The target, a Toprim domain-containing protein from a Candidatus Woesearchaeota archaeon: MNLDDWIRKLRLEQPLIVVEGVKDKRALVALGFKKIILLQGRPLFTIVEEVADLTNSCLILTDLDAEGKKLYAALKKGLQRHKVKVDDRFRHFLFKETTLRHVEGLAKYAEVRGTTLHSLEFVD

The starting design, a 67-residue minibinder: SEELRRRLRRRGRRPLEEAYEGYFRRRGMTEDEAFEYVYDLVADADDPDDMIDFILRQLRLAAREAQ

Modelled complex:
Amino acid sequence: MNLDDWIRKLRLEQPLIVVEGVKDKRALVALGFKKIILLQGRPLFTIVEEVADLTNSCLILTDLDAEGKKLYAALKKGLQRHKVKVDDRFRHFLFKETTLRHVEGLAKYAEVRGTTLHSLEFVD
Amino acid sequence: SEELRRRLRRRGRRPLEEAYEGYFRRRGMTEDEAFEYVYDLVADADDPDDMIDFILRQLRLAAREAQ
Repeated sequence: MNLDDWIRKLRLEQPLIVVEGVKDKRALVALGFKKIILLQGRPLFTIVEEVADLTNSCLILTDLDAEGKKLYAALKKGLQRHKVKVDDRFRHFLFKETTLRHVEGLAKYAEVRGTTLHSLEFVD
Repeated sequence: SEELRRRLRRRGRRPLEEAYEGYFRRRGMTEDEAFEYVYDLVADADDPDDMIDFILRQLRLAAREAQ
């Protein structure tokens, strides 16, 4: 599966997705995702409890740099303790098959594809 | 596990105490359960000290939000 196939599949599923910041959320909204939890400097353990109240499975899309990997590991461990399945297949795809290391970089992908929105329609 | 305890002790007593009292205890975790959580993350980390510092920072943020 390439990136287009992944995005199409995940748009149909509409999983709950945890991201770090506003730019990351904007990138995902531009790609058609609707269920997004924003960390935005909030304590990760509070986020774990919030997610566990909402769903049994989710995706974690923190940045693929060293700091984002630490955040990912801690979130995944906390969610697993609450019986939430973390589906990490798309994150592995991004890390392994693309040069993206920052989730906000998906906004450029959405622009190039000519998807339904420039990411700024709500912000404007 | 004894190595993790040594690394935690080198950071002094207060940061660990604040982390446990500020978050883990309030969520019903025992000290042993909190230690296991930190141990698992540190054991898999490329840089154990960096992971410890990251976790302690996150727990301090959680403690402040609860106030």

The target's site is mostly helical. P43, L44, F45, L71 and A74 form a nonpolar patch, bordered by basic K70, K77 and R81 and acidic E49 and E67. The binder meets it with helices 2 and 3 and a loop.

All structures and binding outcomes here are computed predictions, not assay results. Each variant is made from the best binder so far, called the parent sequence, and compared with it.

Binder L61, in helix 3, grazes target G41 and P43. Does L61F push predicted affinity up or down?

Result: Neither direction, it seems. The ring lies against target G41, R42 and P43, but binder Y23 and Q58 lose hydrogen bonds to target E49 and L44, perhaps cancelling any gain. The parent sequence stays.

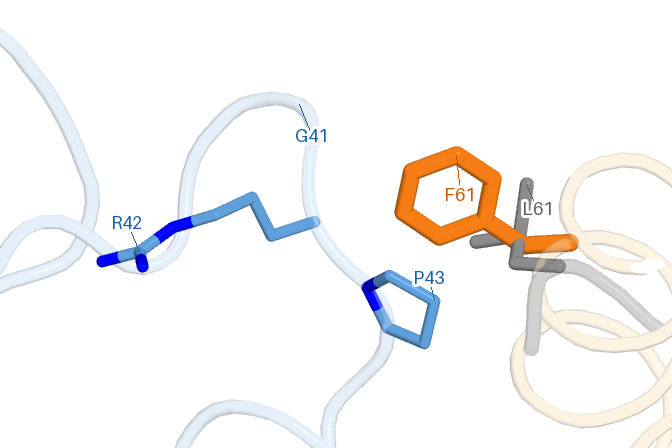
Binder change L61F beside target G41, R42 and P43, with the old side chain gray, the new one orange and target residues blue. Here and below, any dashes link polar atoms that lie close in one sampled model; the discussion ignores those that don't recur across predictions.

In predicted binding, is L61V, which shortens that same lightly engaged leucine, an improvement or a regression?

Result: Neither; it performs on par and is not kept. Valine rests on target P43, and size seems to matter little here.

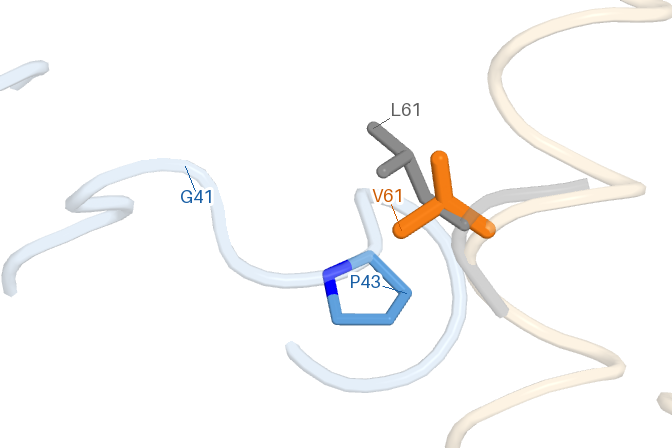
Binder change L61V beside target G41 and P43.

Binder D40, in helix 2, only brushes target K77. Does D40G help predicted binding, hurt it, or prove neutral?

Result: Neutral, so aspartate stays. Glycine also brushes K77, while binder M29 replaces Y37 against target R81. The aspartate probably contributes little in this design.

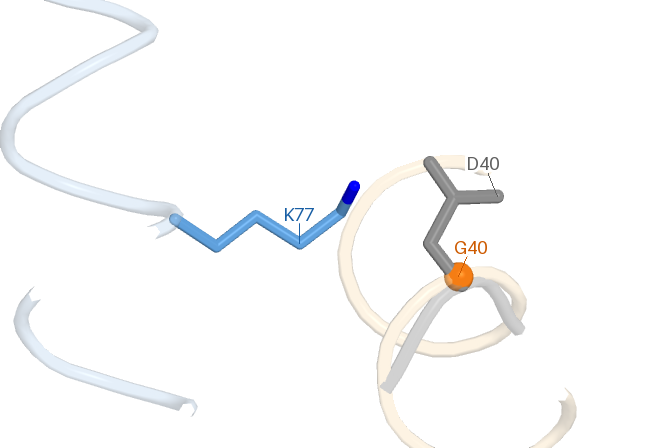
Binder change D40G beside target K77.

Binder F54, in helix 3, sits against target K70 and L71, while binder L61 skims target G41 and P43. After F54V and L61F together, does predicted binding go down?

Result: Yes, it falls sharply, and no reliable complex is modelled. Since L61F alone is neutral, suspicion falls on losing the ring at 54, though this pair cannot prove it.

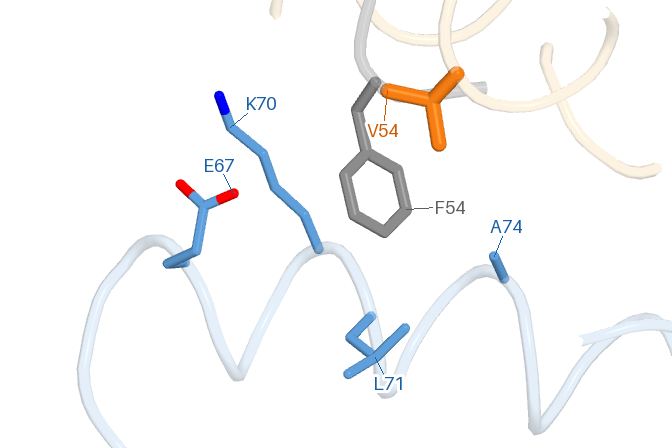
Binder change F54V with target E67, K70, L71 and A74.

Binder E65, late in helix 3, touches target P43 and hydrogen-bonds to target T46. Would you expect E65A to move modelled affinity up or down?

Result: Apparently neither, and the parent sequence stands. Alanine still touches P43, so the bond to T46 looks dispensable.

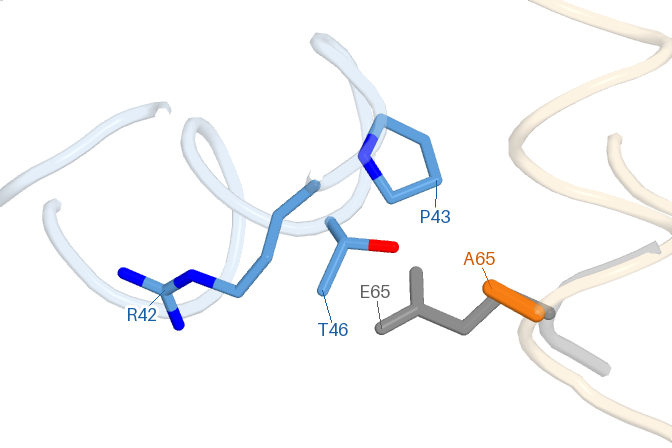
Binder change E65A near target R42, P43 and T46.

Binder L41, in helix 2, lies against target A74 and K77, and binder A62, in helix 3, against target P43. Is L41D with A62W a predicted improvement or a regression?

Result: A large regression, leaving no trustworthy bound arrangement. Burying a charge at 41 could be costly, and tryptophan could crowd position 62, but their effects cannot be separated.

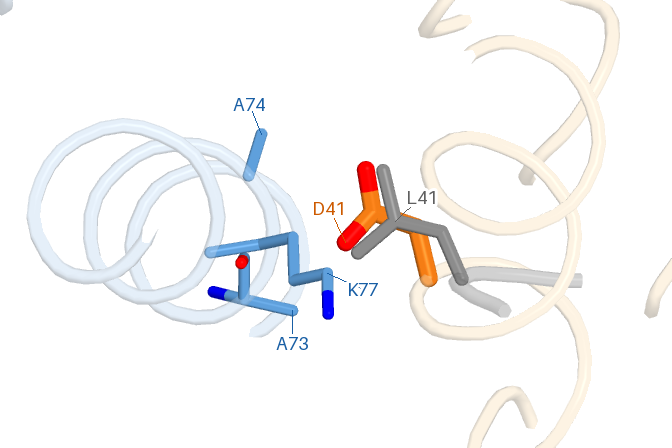
Binder change L41D with target A73, A74 and K77.

F54V alone removes the binder ring that meets target K70 and L71. How would you rate it for predicted binding: helps, hurts, or neutral?

Result: It hurts badly, and the binder cannot be placed with confidence. This change suffices to explain the earlier collapse alongside L61F. Valine is probably too short to fill the ring's space, and it also suits helices less well.

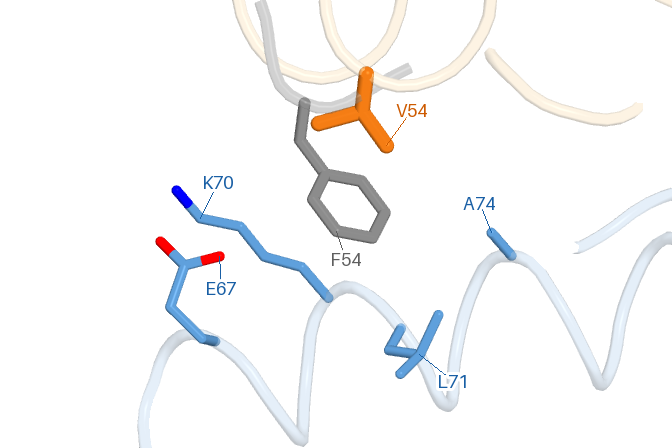
Binder change F54V among target E67, K70, L71 and A74.

Binder Q58, in helix 3, contacts target L44 and F45 and hydrogen-bonds to the L44 backbone. Does predicted binding drop after Q58E?

Result: No, it goes up instead, and Q58E joins the parent sequence. Glutamate makes the same contacts, while binder D50 loses its packing against target K70, so contacts alone do not explain the gain. A charged carboxylate may accept the backbone hydrogen bond better than an amide does.

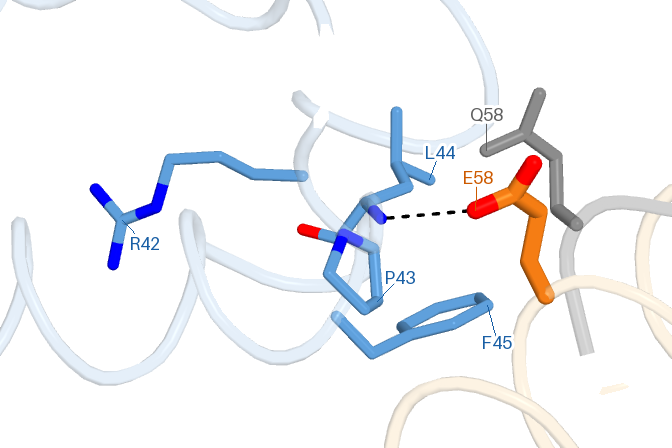
Binder change Q58E beside target R42, P43, L44 and F45.

Binder Y37, in helix 2, leans on target F45 and R81. Does Y37Q send computed affinity up or down?

Result: Down. Glutamine keeps R81 but loses F45. New contacts elsewhere, including a salt bridge from binder D40 to target R81, do not compensate, suggesting that a ring against F45 matters.

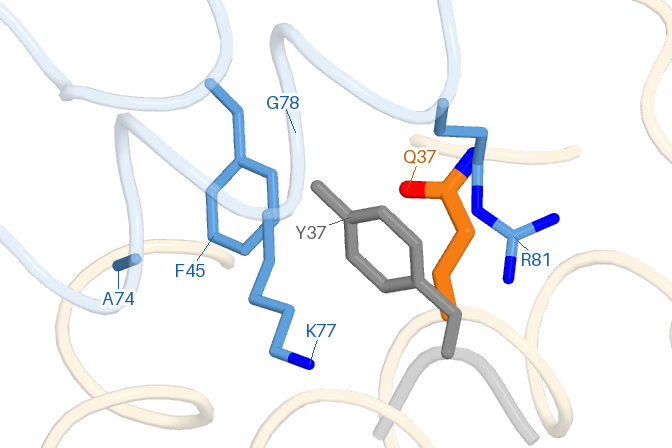
Binder change Y37Q with target F45, K77, G78 and R81.

Binder R27, in the loop, forms a salt bridge with target E49, and binder Y37 meets target F45 and R81. In predicted binding, is R27E with Y37F an improvement or a regression?

Result: An improvement, and both changes carry forward. Binder E27 sits near the like charge of target E49, but hydrogen-bonds to target H82 and makes a backbone hydrogen bond with target R81. Binder R26 takes over the bridge to E49. Binder F37 nestles against target F45, K77, G78 and R81, perhaps fitting better without the hydroxyl. Either change, or both, could supply the gain.

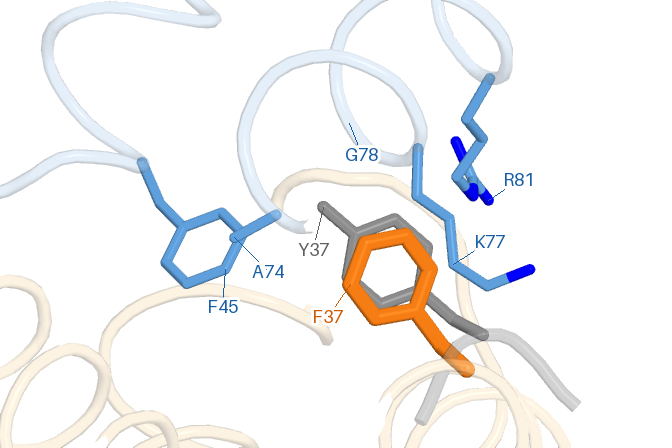
Binder change Y37F with target F45, K77, G78 and R81.

Binder L61 now rests on target P43. Is L61K helpful, harmful or neutral for predicted binding?

Result: Neutral, so leucine stays. Lysine keeps P43 and hydrogen-bonds to the backbone of target G41, while binder R57 comes near the like charge of target K70. With phenylalanine and valine also tolerated, position 61 looks permissive.

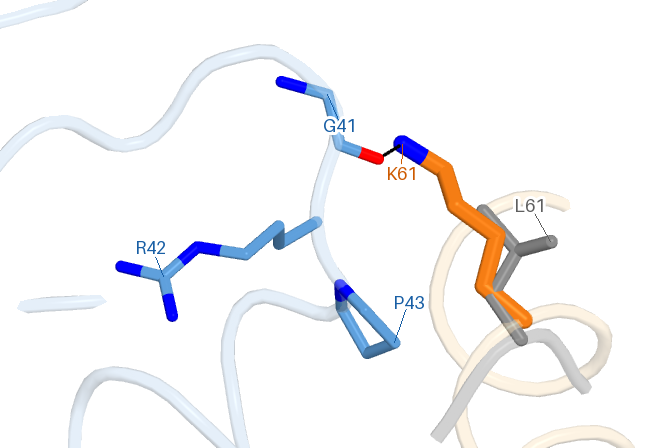
Binder change L61K beside target G41, R42 and P43.

Binder F54 now contacts target L44, K70 and L71, and binder E65 touches target P43 and T46. After F54Y and E65S, does modelled binding go down?

Result: Yes, it goes down. Tyrosine keeps K70 and L71 but loses L44, and serine keeps only P43. E65A being neutral earlier, a hydroxyl in the nonpolar patch is the likelier cause, though it is not isolated.

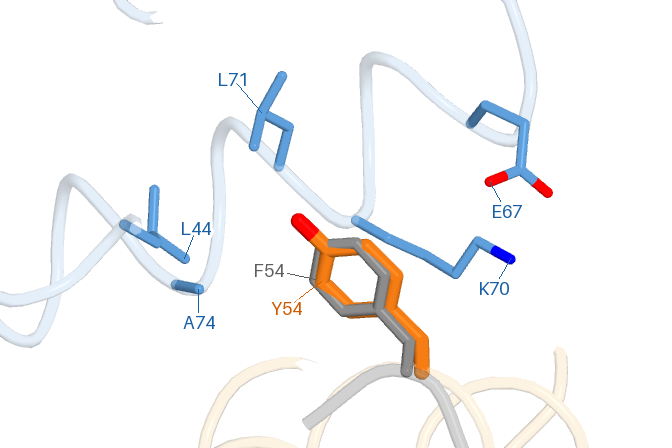
Binder change F54Y among target L44, K70, L71 and A74.

In helix 3, binder D50 and M51 both lie against target K70, with D50 forming a salt bridge. Which way do D50Y and M51H together push predicted affinity?

Result: Far down, with no dependable model of the complex. The pair removes both a charge partner and a flexible nonpolar neighbor of K70, and either loss might be responsible.

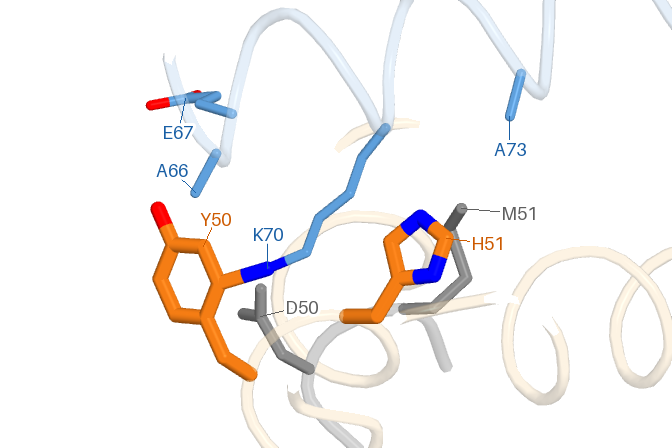
Binder changes D50Y and M51H near target A66, E67, K70 and A73.

Binder E58 hydrogen-bonds to the backbone of target L44 and touches L44 and F45, while binder L59 also touches F45. Is E58F with L59F a predicted improvement or a regression over the parent sequence?

Result: A regression. The binder shifts, putting its F58 against target L44 and L71 and its F59 against L44. The backbone bond disappears, as does the bridge from binder R26 to target E49. The added bulk and lost polar anchor may together unseat the helix.

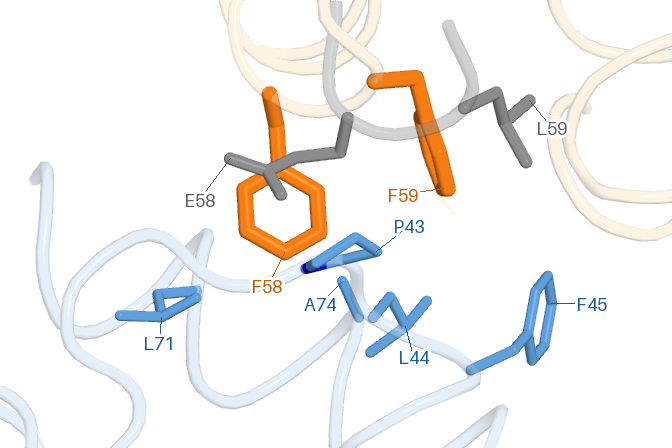
Binder changes E58F and L59F with target P43, L44, F45 and L71.

Binder F37 fits against target F45, K77, G78 and R81. Does restoring tyrosine with F37Y help predicted binding, hurt it, or make no difference?

Result: It hurts. Tyrosine keeps those neighbors and even adds a hydrogen bond to the G78 backbone, so the contacts do not explain the loss. Stripping water from the hydroxyl may cost more than the bond repays. This reversal supports a role for Y37F in the earlier paired gain.

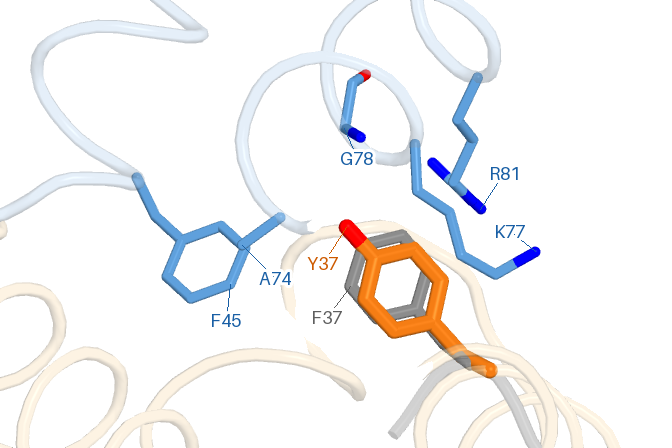
Binder change F37Y with target F45, K77, G78 and R81.

Binder F37 occupies that same niche, and binder E65 touches target P43 and T46. Does predicted binding fall when F37Y is combined with E65A?

Result: Yes, it falls. Tyrosine retains only target F45 and K77, and alanine scarcely reaches P43 and T46. F37Y, unfavorable alone, could account for the decline.

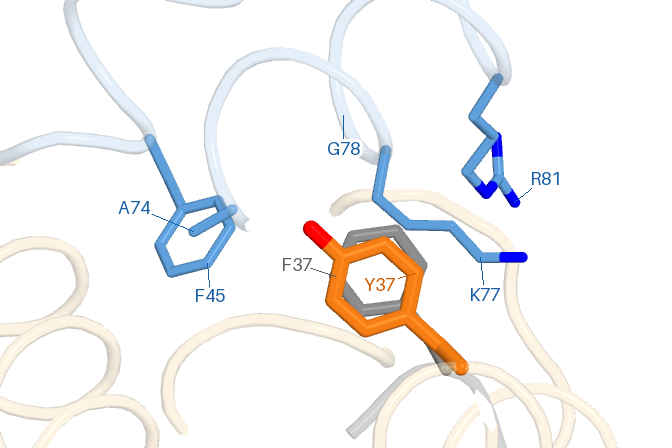
Binder change F37Y near target F45, A74, K77, G78 and R81.

Binder A62 now makes only glancing contact with target P43 and F45. In your view, does A62L move predicted affinity up or down?

Result: Up, and A62L enters the parent sequence. Leucine settles onto both residues, although binder L59 loses contact with F45. The longer nonpolar side chain probably fills space that alanine leaves open.

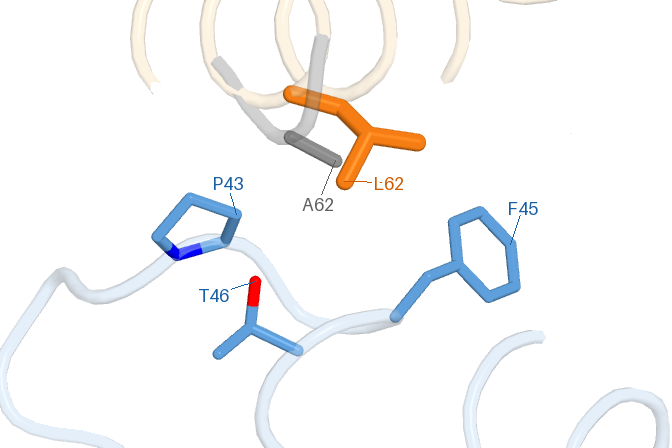
Binder change A62L beside target P43, F45 and T46.

Binder F54 meets target L44, K70 and L71, and binder L62 covers target P43 and F45. For computed binding, is F54W with L62I an improvement or a regression?

Result: A regression. Tryptophan hydrogen-bonds to target E67 and contacts target K70, L71 and A74, but loses L44. Isoleucine keeps leucine's partners, while binder I55 and E58 lose packing against target F45 and L44, respectively. The larger ring may displace the helix, though isoleucine's branching could also contribute.

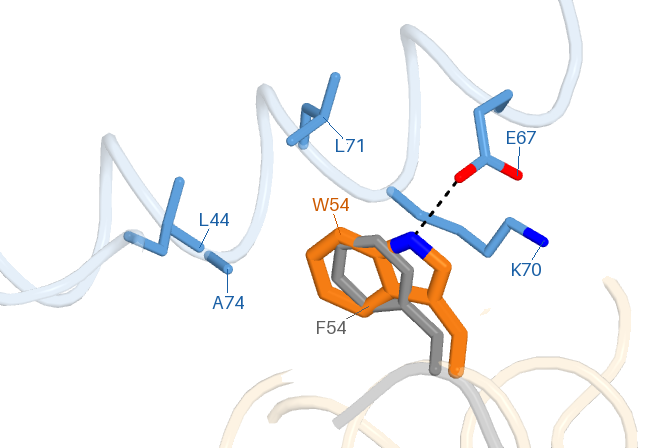
Binder change F54W among target L44, E67, K70, L71 and A74.

The best design overall carries R27E, Y37F, Q58E and A62L. It is predicted to bind far better than the start, with a confidently modelled interface.

Its sequence: SEELRRRLRRRGRRPLEEAYEGYFRREGMTEDEAFEFVYDLVADADDPDDMIDFILRELRLLAREAQ

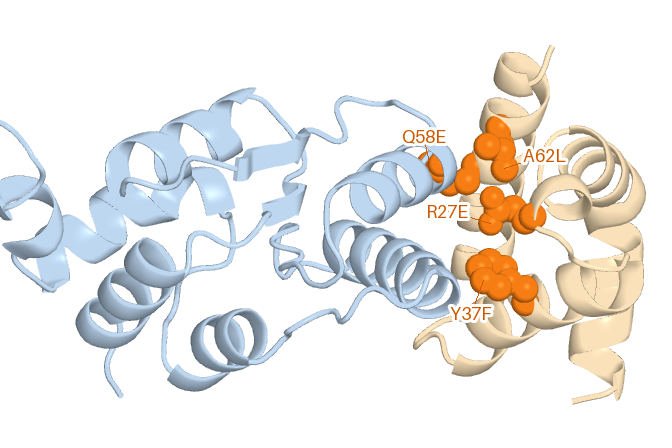
The whole final complex, with the target pale blue, the binder pale orange and side chains that differ from the start as orange spheres.

What does this target want from a binder? The predictions favor well-fitted nonpolar side chains: phenylalanine at binder position 54 against target L44, K70 and L71, phenylalanine at 37 against target F45, K77, G78 and R81, and leucine at 62 over target P43 and F45. They also favor glutamate at 58, bonded to the target's L44 backbone. Binder E27, L41, D50 and M51 seem worth keeping, though their support comes only from paired changes. Positions 40, 61 and 65 tolerate the single changes tried.

The predictions disfavor valine at 54 most clearly, and also glutamine or tyrosine at 37. Paired changes further caution against larger or more polar rings at 54, phenylalanines at 58 and 59, aspartate at 41 with tryptophan at 62, and replacing the binder's D50 and M51 beside target K70. In these models, an extra hydrogen bond is no assurance of better binding.